# A minibinder against a Fido domain-containing protein

A tryptophan on one of the target's helices marked the middle of the site, with aliphatic side chains and charged residues around it. The target was a Fido domain-containing protein, and the binder was a 65-residue helical miniprotein.

Target sequence: MTRYLSLAEFWYLAEHVTGINAATLIKASRVELADSALHAPQAGFGDTDFYPDAYDKAAVLACRIAWNHPLPDGNKRAAWACLLLFIDLNNGSWNDEHPVTDDAVEAMLAVAAREVDEQWFANWLRERVTFRT

Starting binder: DEELIDALLRYAIASNSSKLPWYFASLVKMDGPEAFKLFKKKAKKYAEETDSEIFKKFVKKLLKL

Predicted structure:
């Protein structure tokens, strides 16, 4: 069963990414936009899950945080941090042991600039991450 | 931010995690090449001062990047 990130986890990660305490961040942020991004991986209609596999779910999570721009600053880093936590919580691992690469920076920059879509980023993850059951 | 990098490195050492230092390194790399250079420089100094073999192994690999 997929483990999804909560708003509490989002504020915890955002605090560490920005160095700004959560109470101050919440006041300066669009909470509804963060909540929307965090729920996007669970989106569906009737019996249809719009994001059926972990790669699609991880990609939409990161893209929606970056695009919805819930924080006043640091949204790209927050998107990446949330992605890393999602992968870890769902028994994922990086095929090259770690994600510290220029390729990862370039991919996340392209996402943040809207130069690529969610499907592209899901495929980028499929080549680099393995989820275990 | 230099103070944030120090905090992340101290936390990574205290955690004794093989995974967490890599996550912090990736987050700093997202900030740009200057931030990543500073992270590597500080990580090397912390590795010389700590007894953590897990952290020393991480730094050895990190510096080859």
């Amino acid at each position: 069963m997929t483990r999804y990130l909560s708003l509490a986890e989002f504020w915890y990660l955002a605090e560490h990414v920005t160095g700004i305490n959560a109470a101050t961040l919440i006041k300066a942020s669009r909470v509804e936009l963060a909540d929307s991004a965090l729920h996007a991986p669970q989106a569906g209609f009737g019996d249809t899950d719009f994001y059926p596999d972990a790669y699609d779910k991880a990609a939409v999570l990161a893209c929606r945080i970056a695009w919805n721009h819930p924080l006043p600053d640091g949204n790209k880093r927050a998107a990446w941090a949330c992605l890393l936590l999602f992968i870890d919580l769902n028994n994922g691992s990086w095929n090259d042991e770690h994600p510290v690469t220029d390729d990862a920076v370039e991919a996340m920059l392209a996402v943040a600039a809207r130069e690529v879509d969610e499907q592209w980023f899901a495929n980028w993850l499929r080549e680099r991450v393995t989820f275990r059951t | 931010d230099e103070e944030l990098i120090d905090a992340l490195l101290r936390y990574a050492i205290a955690s004794n995690s093989s995974k967490l230092p890599w996550y912090f390194a990736s987050l700093v790399k997202m900030d740009g090449p200057e931030a990543f250079k500073l992270f590597k420089k500080k990580a090397k100094k912390y590795a010389e001062e700590t007894d953590s073999e897990i952290f020393k192994k991480f730094v050895k690999k990190l510096l080859k990047l």

Every structure and binding effect here came from a computer model's assessment of the interface, not from experiment. Each mutant was made from the template, the best design so far, and compared with it. Mutations always refer to the binder.

## Helix 2 and the W80 surface

L4→F, S26→A, K29→R and F36→H together had a strongly negative predicted effect, and the mutant could not be placed reliably. In the template, S26 hydrogen-bonded to target W80 and K29 formed a salt bridge with target D102, while F36 covered target V100 and L4 grazed the site. Alanine cannot make that hydrogen bond, one possible cause among several.

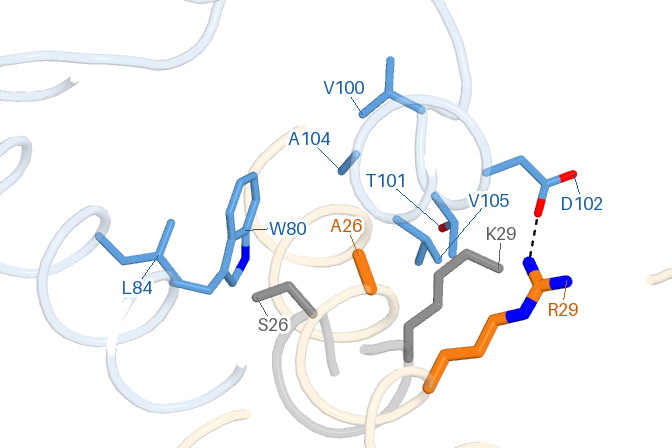
K29→R and S26→A near target W80, V100 and D102, with old side chains gray, new ones orange and target residues blue. Each close-up shows one of several predicted models, with close polar atoms joined by dashes; a bond that most other predictions lack is treated as absent in the text.

The predicted effect of Y23→P, L27→I, K29→G and F36→L was also strongly negative, with no dependable binding mode. Y23 had rested against target L84 and D88, and L27 against target R77, W80 and A81. Proline and glycine may have destabilized the helix carrying these contacts.

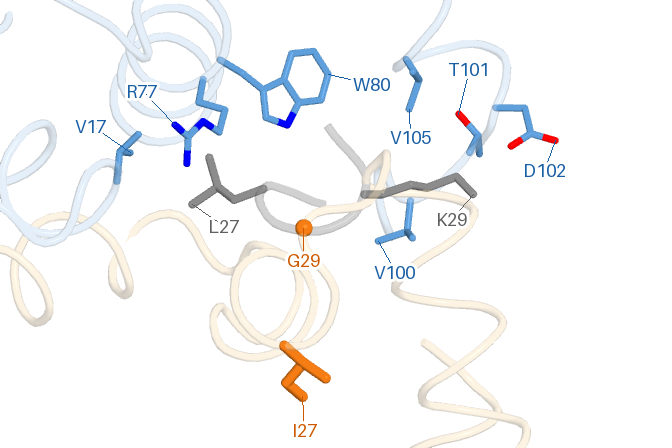
L27→I and K29→G, overlaid on the earlier pose, near target R77, W80 and D102.

## The H16 edge and the central helix

L8→Y, in helix 1, had a positive predicted effect and gave the new template. Leucine had made no lasting contact, whereas tyrosine lay against target H16 and hydrogen-bonded to its backbone. Binder F24 also reached H16, although L27 lost target W80. The longer, polar-tipped side chain apparently extended the interface.

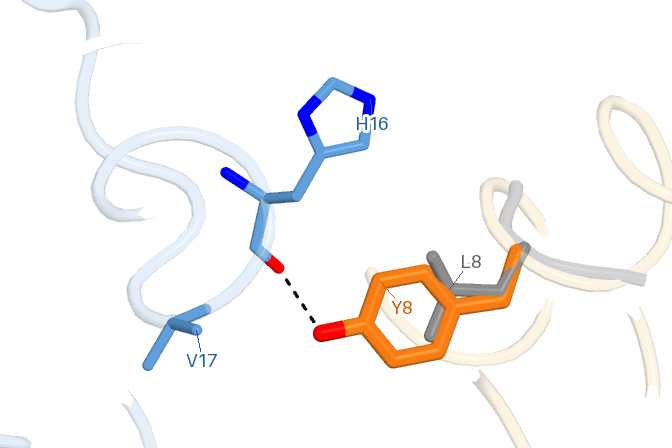
L8→Y beside target H16 and V17.

Combining K19→D, Y23→H, A25→I and D31→P was strongly negative in the prediction and left the binder's position uncertain. The mutations removed the partners of two salt bridges, K19 with target D88 and D31 with target R77. Aspartate at 19 could also have repelled D88.

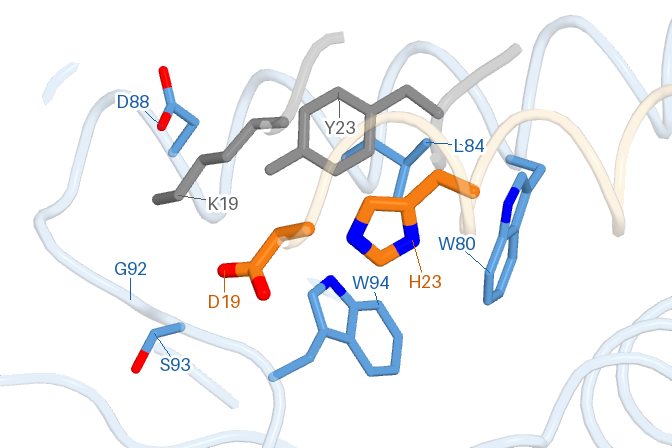
Y23→H and K19→D near target L84 and D88.

A25→V with L27→F likewise had a large negative predicted effect, without a trustworthy complex. A25 had only brushed target V100, and L27 had met target R77 and A81. Either larger side chain may have crowded its surroundings.

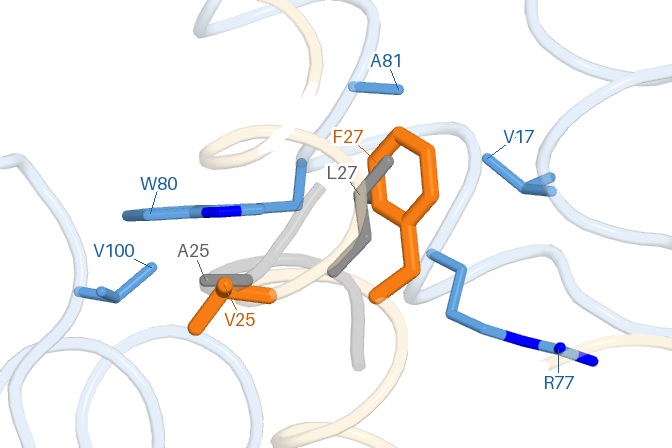
L27→F and A25→V near target R77, A81 and V100.

For Y23→F with V28→T, the predicted effect was positive, and both were carried forward. Phenylalanine kept tyrosine's contact with target L84 and added L13 and A81, suggesting that this nonpolar patch suited a ring without a hydroxyl. Position 28 had no stable target contact before or after, but its contribution was not separated.

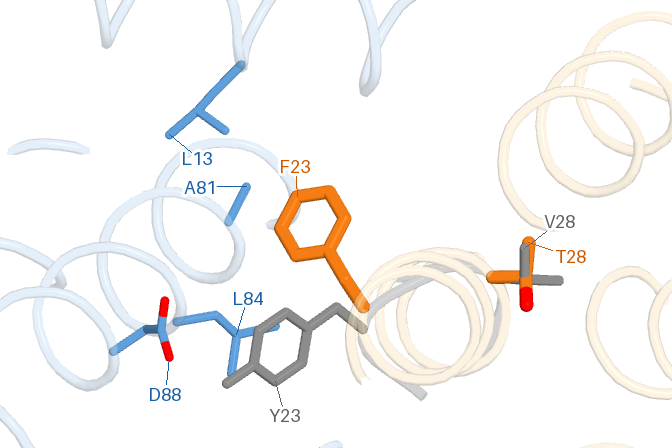
Y23→F and V28→T with target L13, A81 and L84.

Y8→K with D31→R was about neutral in the prediction, so the template stayed. Lysine reproduced tyrosine's contacts with target H16, including the backbone hydrogen bond. R31 still touched target R77, but like charges replaced the salt bridge. That bridge may have been dispensable, unless K8 compensated.

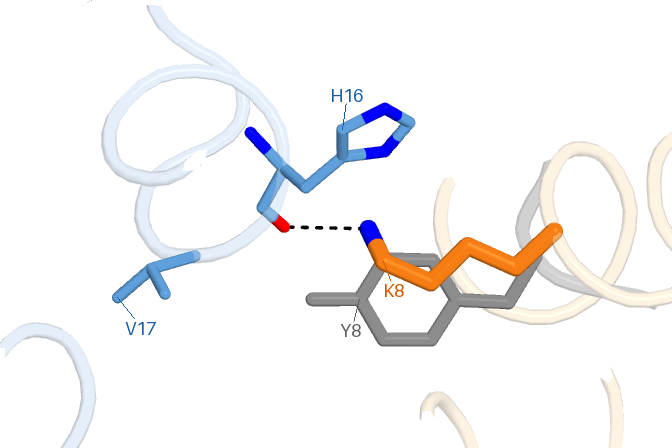
Y8→K beside target H16 and V17.

## The V100–M108 stretch and its neighbours

A negative predicted effect followed K29→L with M30→I. Leucine retained contact with target V100, T101 and V105 but lost the D102 salt bridge. Isoleucine still reached target W80, V105 and M108, but lost A104 and methionine's backbone hydrogen bond to K76. These losses plausibly outweighed contacts gained by binder S26 and L27.

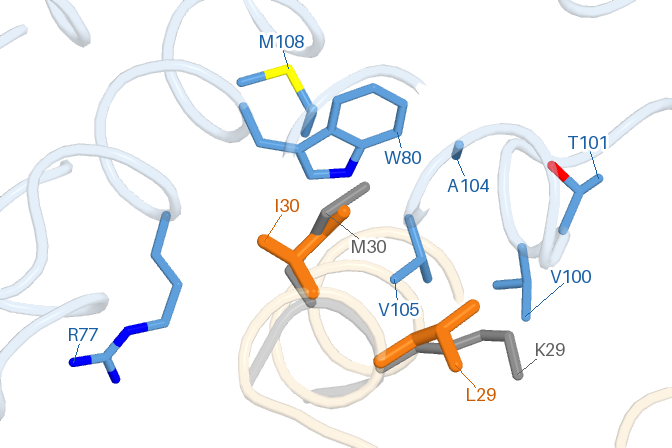
M30→I and K29→L near target W80, V100, V105 and M108.

Y8→F, S26→T, K29→E and F36→Y were strongly negative as a set, and no reliable complex was predicted. Phenylalanine lacked the hydroxyl for bonding to target H16, and glutamate put a negative charge where lysine had paired with target D102. Either could have contributed.

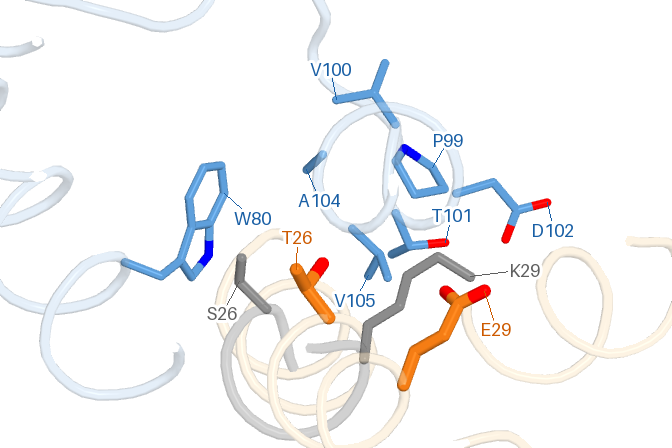
K29→E and S26→T near target W80 and D102.

## Helix 1 and the supporting scaffold

With L4→Y, Y8→H, F23→Y and L27→F, the predicted effect was again strongly negative and the placement unresolved. The mutant shortened the side chain bonded to target H16, restored the hydroxyl near L84, and enlarged the residue facing target V17 and A81. Their separate costs remained unknown.

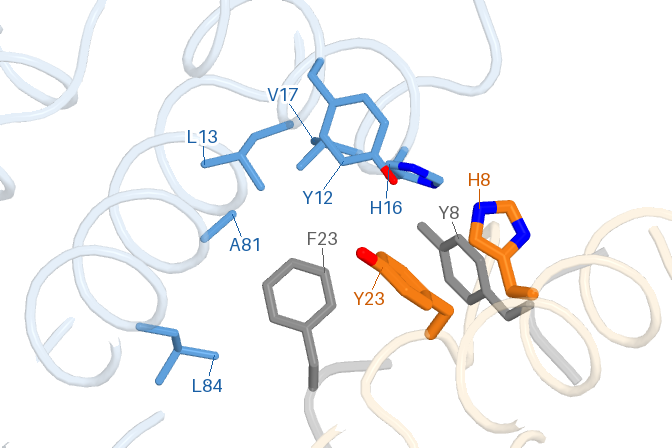
F23→Y and Y8→H, overlaid on the earlier pose, near target L13, H16 and L84.

Y11→K alone had a negative predicted effect. Tyrosine had hydrogen-bonded to target Y12 and leaned on H16; lysine stayed against H16 and moved its hydrogen bond there. Losing the ring or the Y12 bond may have mattered, despite new contacts from binder Y8, S26 and L27.

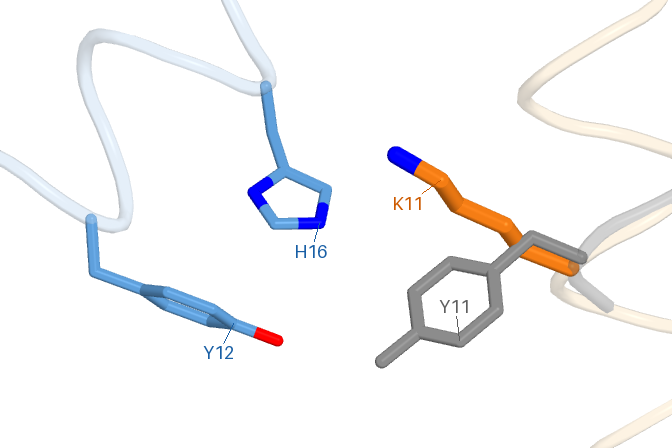
Y11→K beside target Y12 and H16.

A47→G, in helix 3, was also predicted to be negative. Neither residue held any contact with the target, so the interface offered no explanation. Glycine may have loosened the supporting helix.

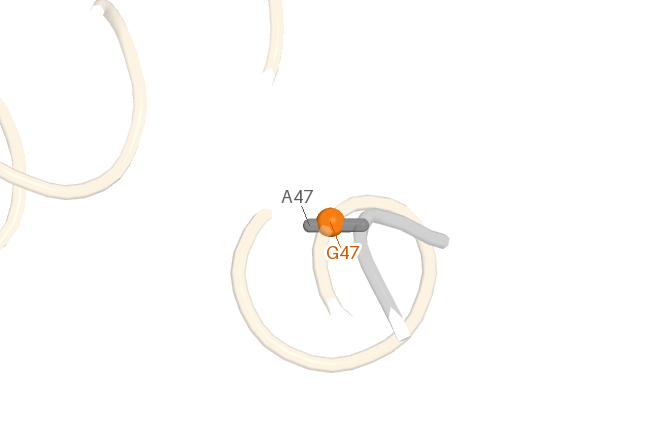
A47→G, with no target residue close enough to be drawn.

The pair A25→F and K61→Q had a large negative predicted effect and yielded no convincing complex. Glutamine could not keep K61's salt bridge to target E97, and phenylalanine added bulk beside target V100.

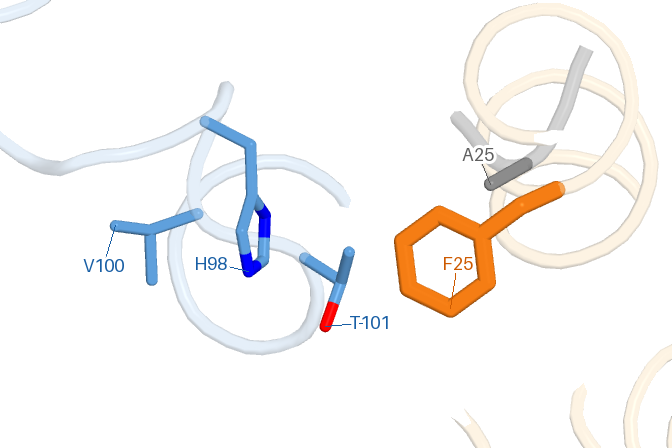
A25→F near target H98, V100 and T101.

Y11→K, P21→A, A35→S and E53→K together produced a positive predicted effect, and all entered the template. K11 again exchanged the hydrogen bond to target Y12 for one to H16, and binder S26 regained close contact with target W80. The other mutated positions made no steady target contact. Since K11 alone had been negative, the gain depended on something among its companions; replacing proline within helix 2 was a plausible but unisolated cause.

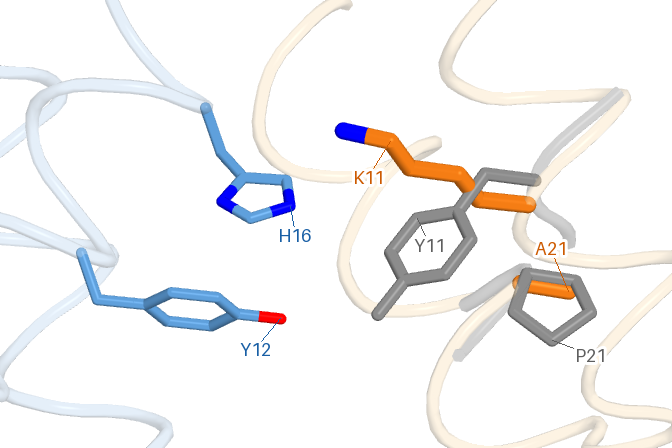
Y11→K and P21→A with target Y12 and H16.

## The middle of helix 2

A25→R by itself had a strongly negative predicted effect. Arginine formed a new salt bridge with target D102, but binder Y8 shifted from target H16 to V17, and K11 lost its hydrogen bond to H16. Accommodating the long side chain may have displaced the binder.

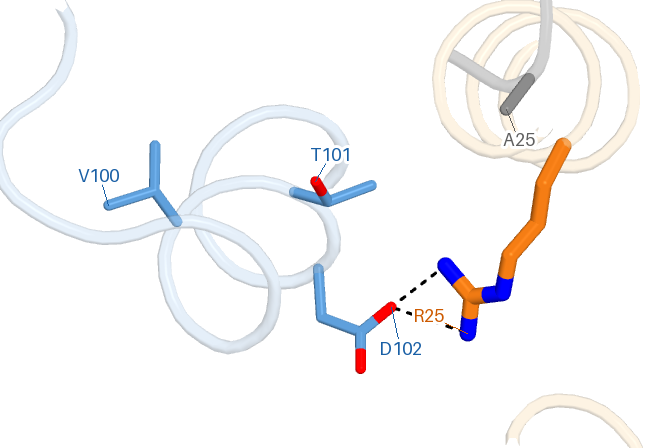
A25→R near target V100, T101 and D102.

For F23→Y, A25→S, L27→M and M30→V, the predicted effect was large and negative. Y23 kept target L84 but lost L13 and A81, and M27 only skimmed the surface that leucine had held. V30 lost target A104, V105, M108 and the K76 hydrogen bond, while S25, like alanine, just grazed V100. The central nonpolar contacts thinned considerably, a likely reason for the drop.

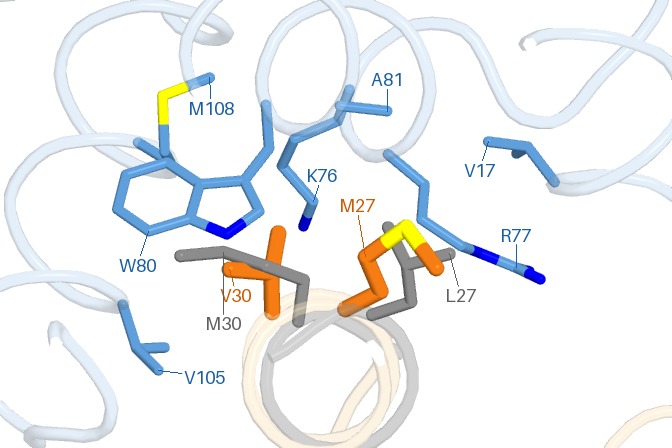
M30→V and L27→M near target V17, W80, V105 and M108.

## The resulting interface

The best design carried L8→Y, Y11→K, P21→A, F23 from Y23→F, V28→T, A35→S and E53→K. Its modelled interface was confident, and its predicted binding was far better than that of the start.

Final binder: DEELIDAYLRKAIASNSSKLAWFFASLTKMDGPESFKLFKKKAKKYAEETDSKIFKKFVKKLLKL

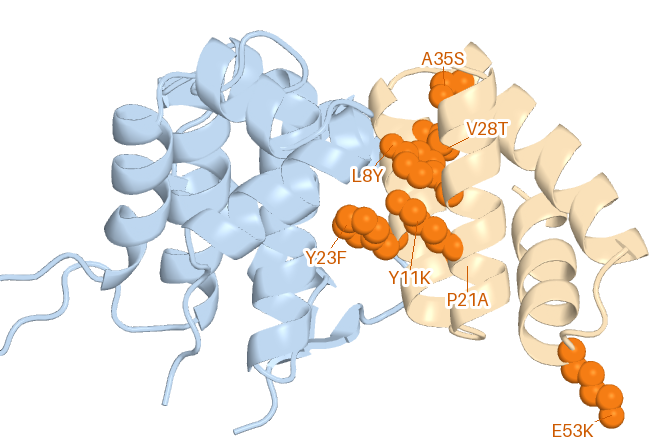
The final complex, with the target pale blue, the binder pale orange and side chains that differ from the start as orange spheres.

The predictions favored an intact helix 2 laid across target W80. It carried phenylalanine at 23 for target L13, A81 and L84, serine at 26 to hydrogen-bond to W80, leucine at 27 for V17 and A81, and methionine at 30 to reach A104, V105 and M108. Binder W22, F36 and L65 covered target V100. At the edge, position 8 suited a long hydrogen-bond donor for the backbone of target H16, such as tyrosine or possibly lysine.

Binder lysines 19, 29 and 61 paired with target D88, D102 and E97, and D31 with target R77, though that last pairing seemed negotiable. Many of these preferences rested on combined mutations or on retained contacts alone. The predictions argued against bulk at 25, aromatic rings at 27, β-branched residues at 30, acids facing the target's acids, and glycine or proline within the helices.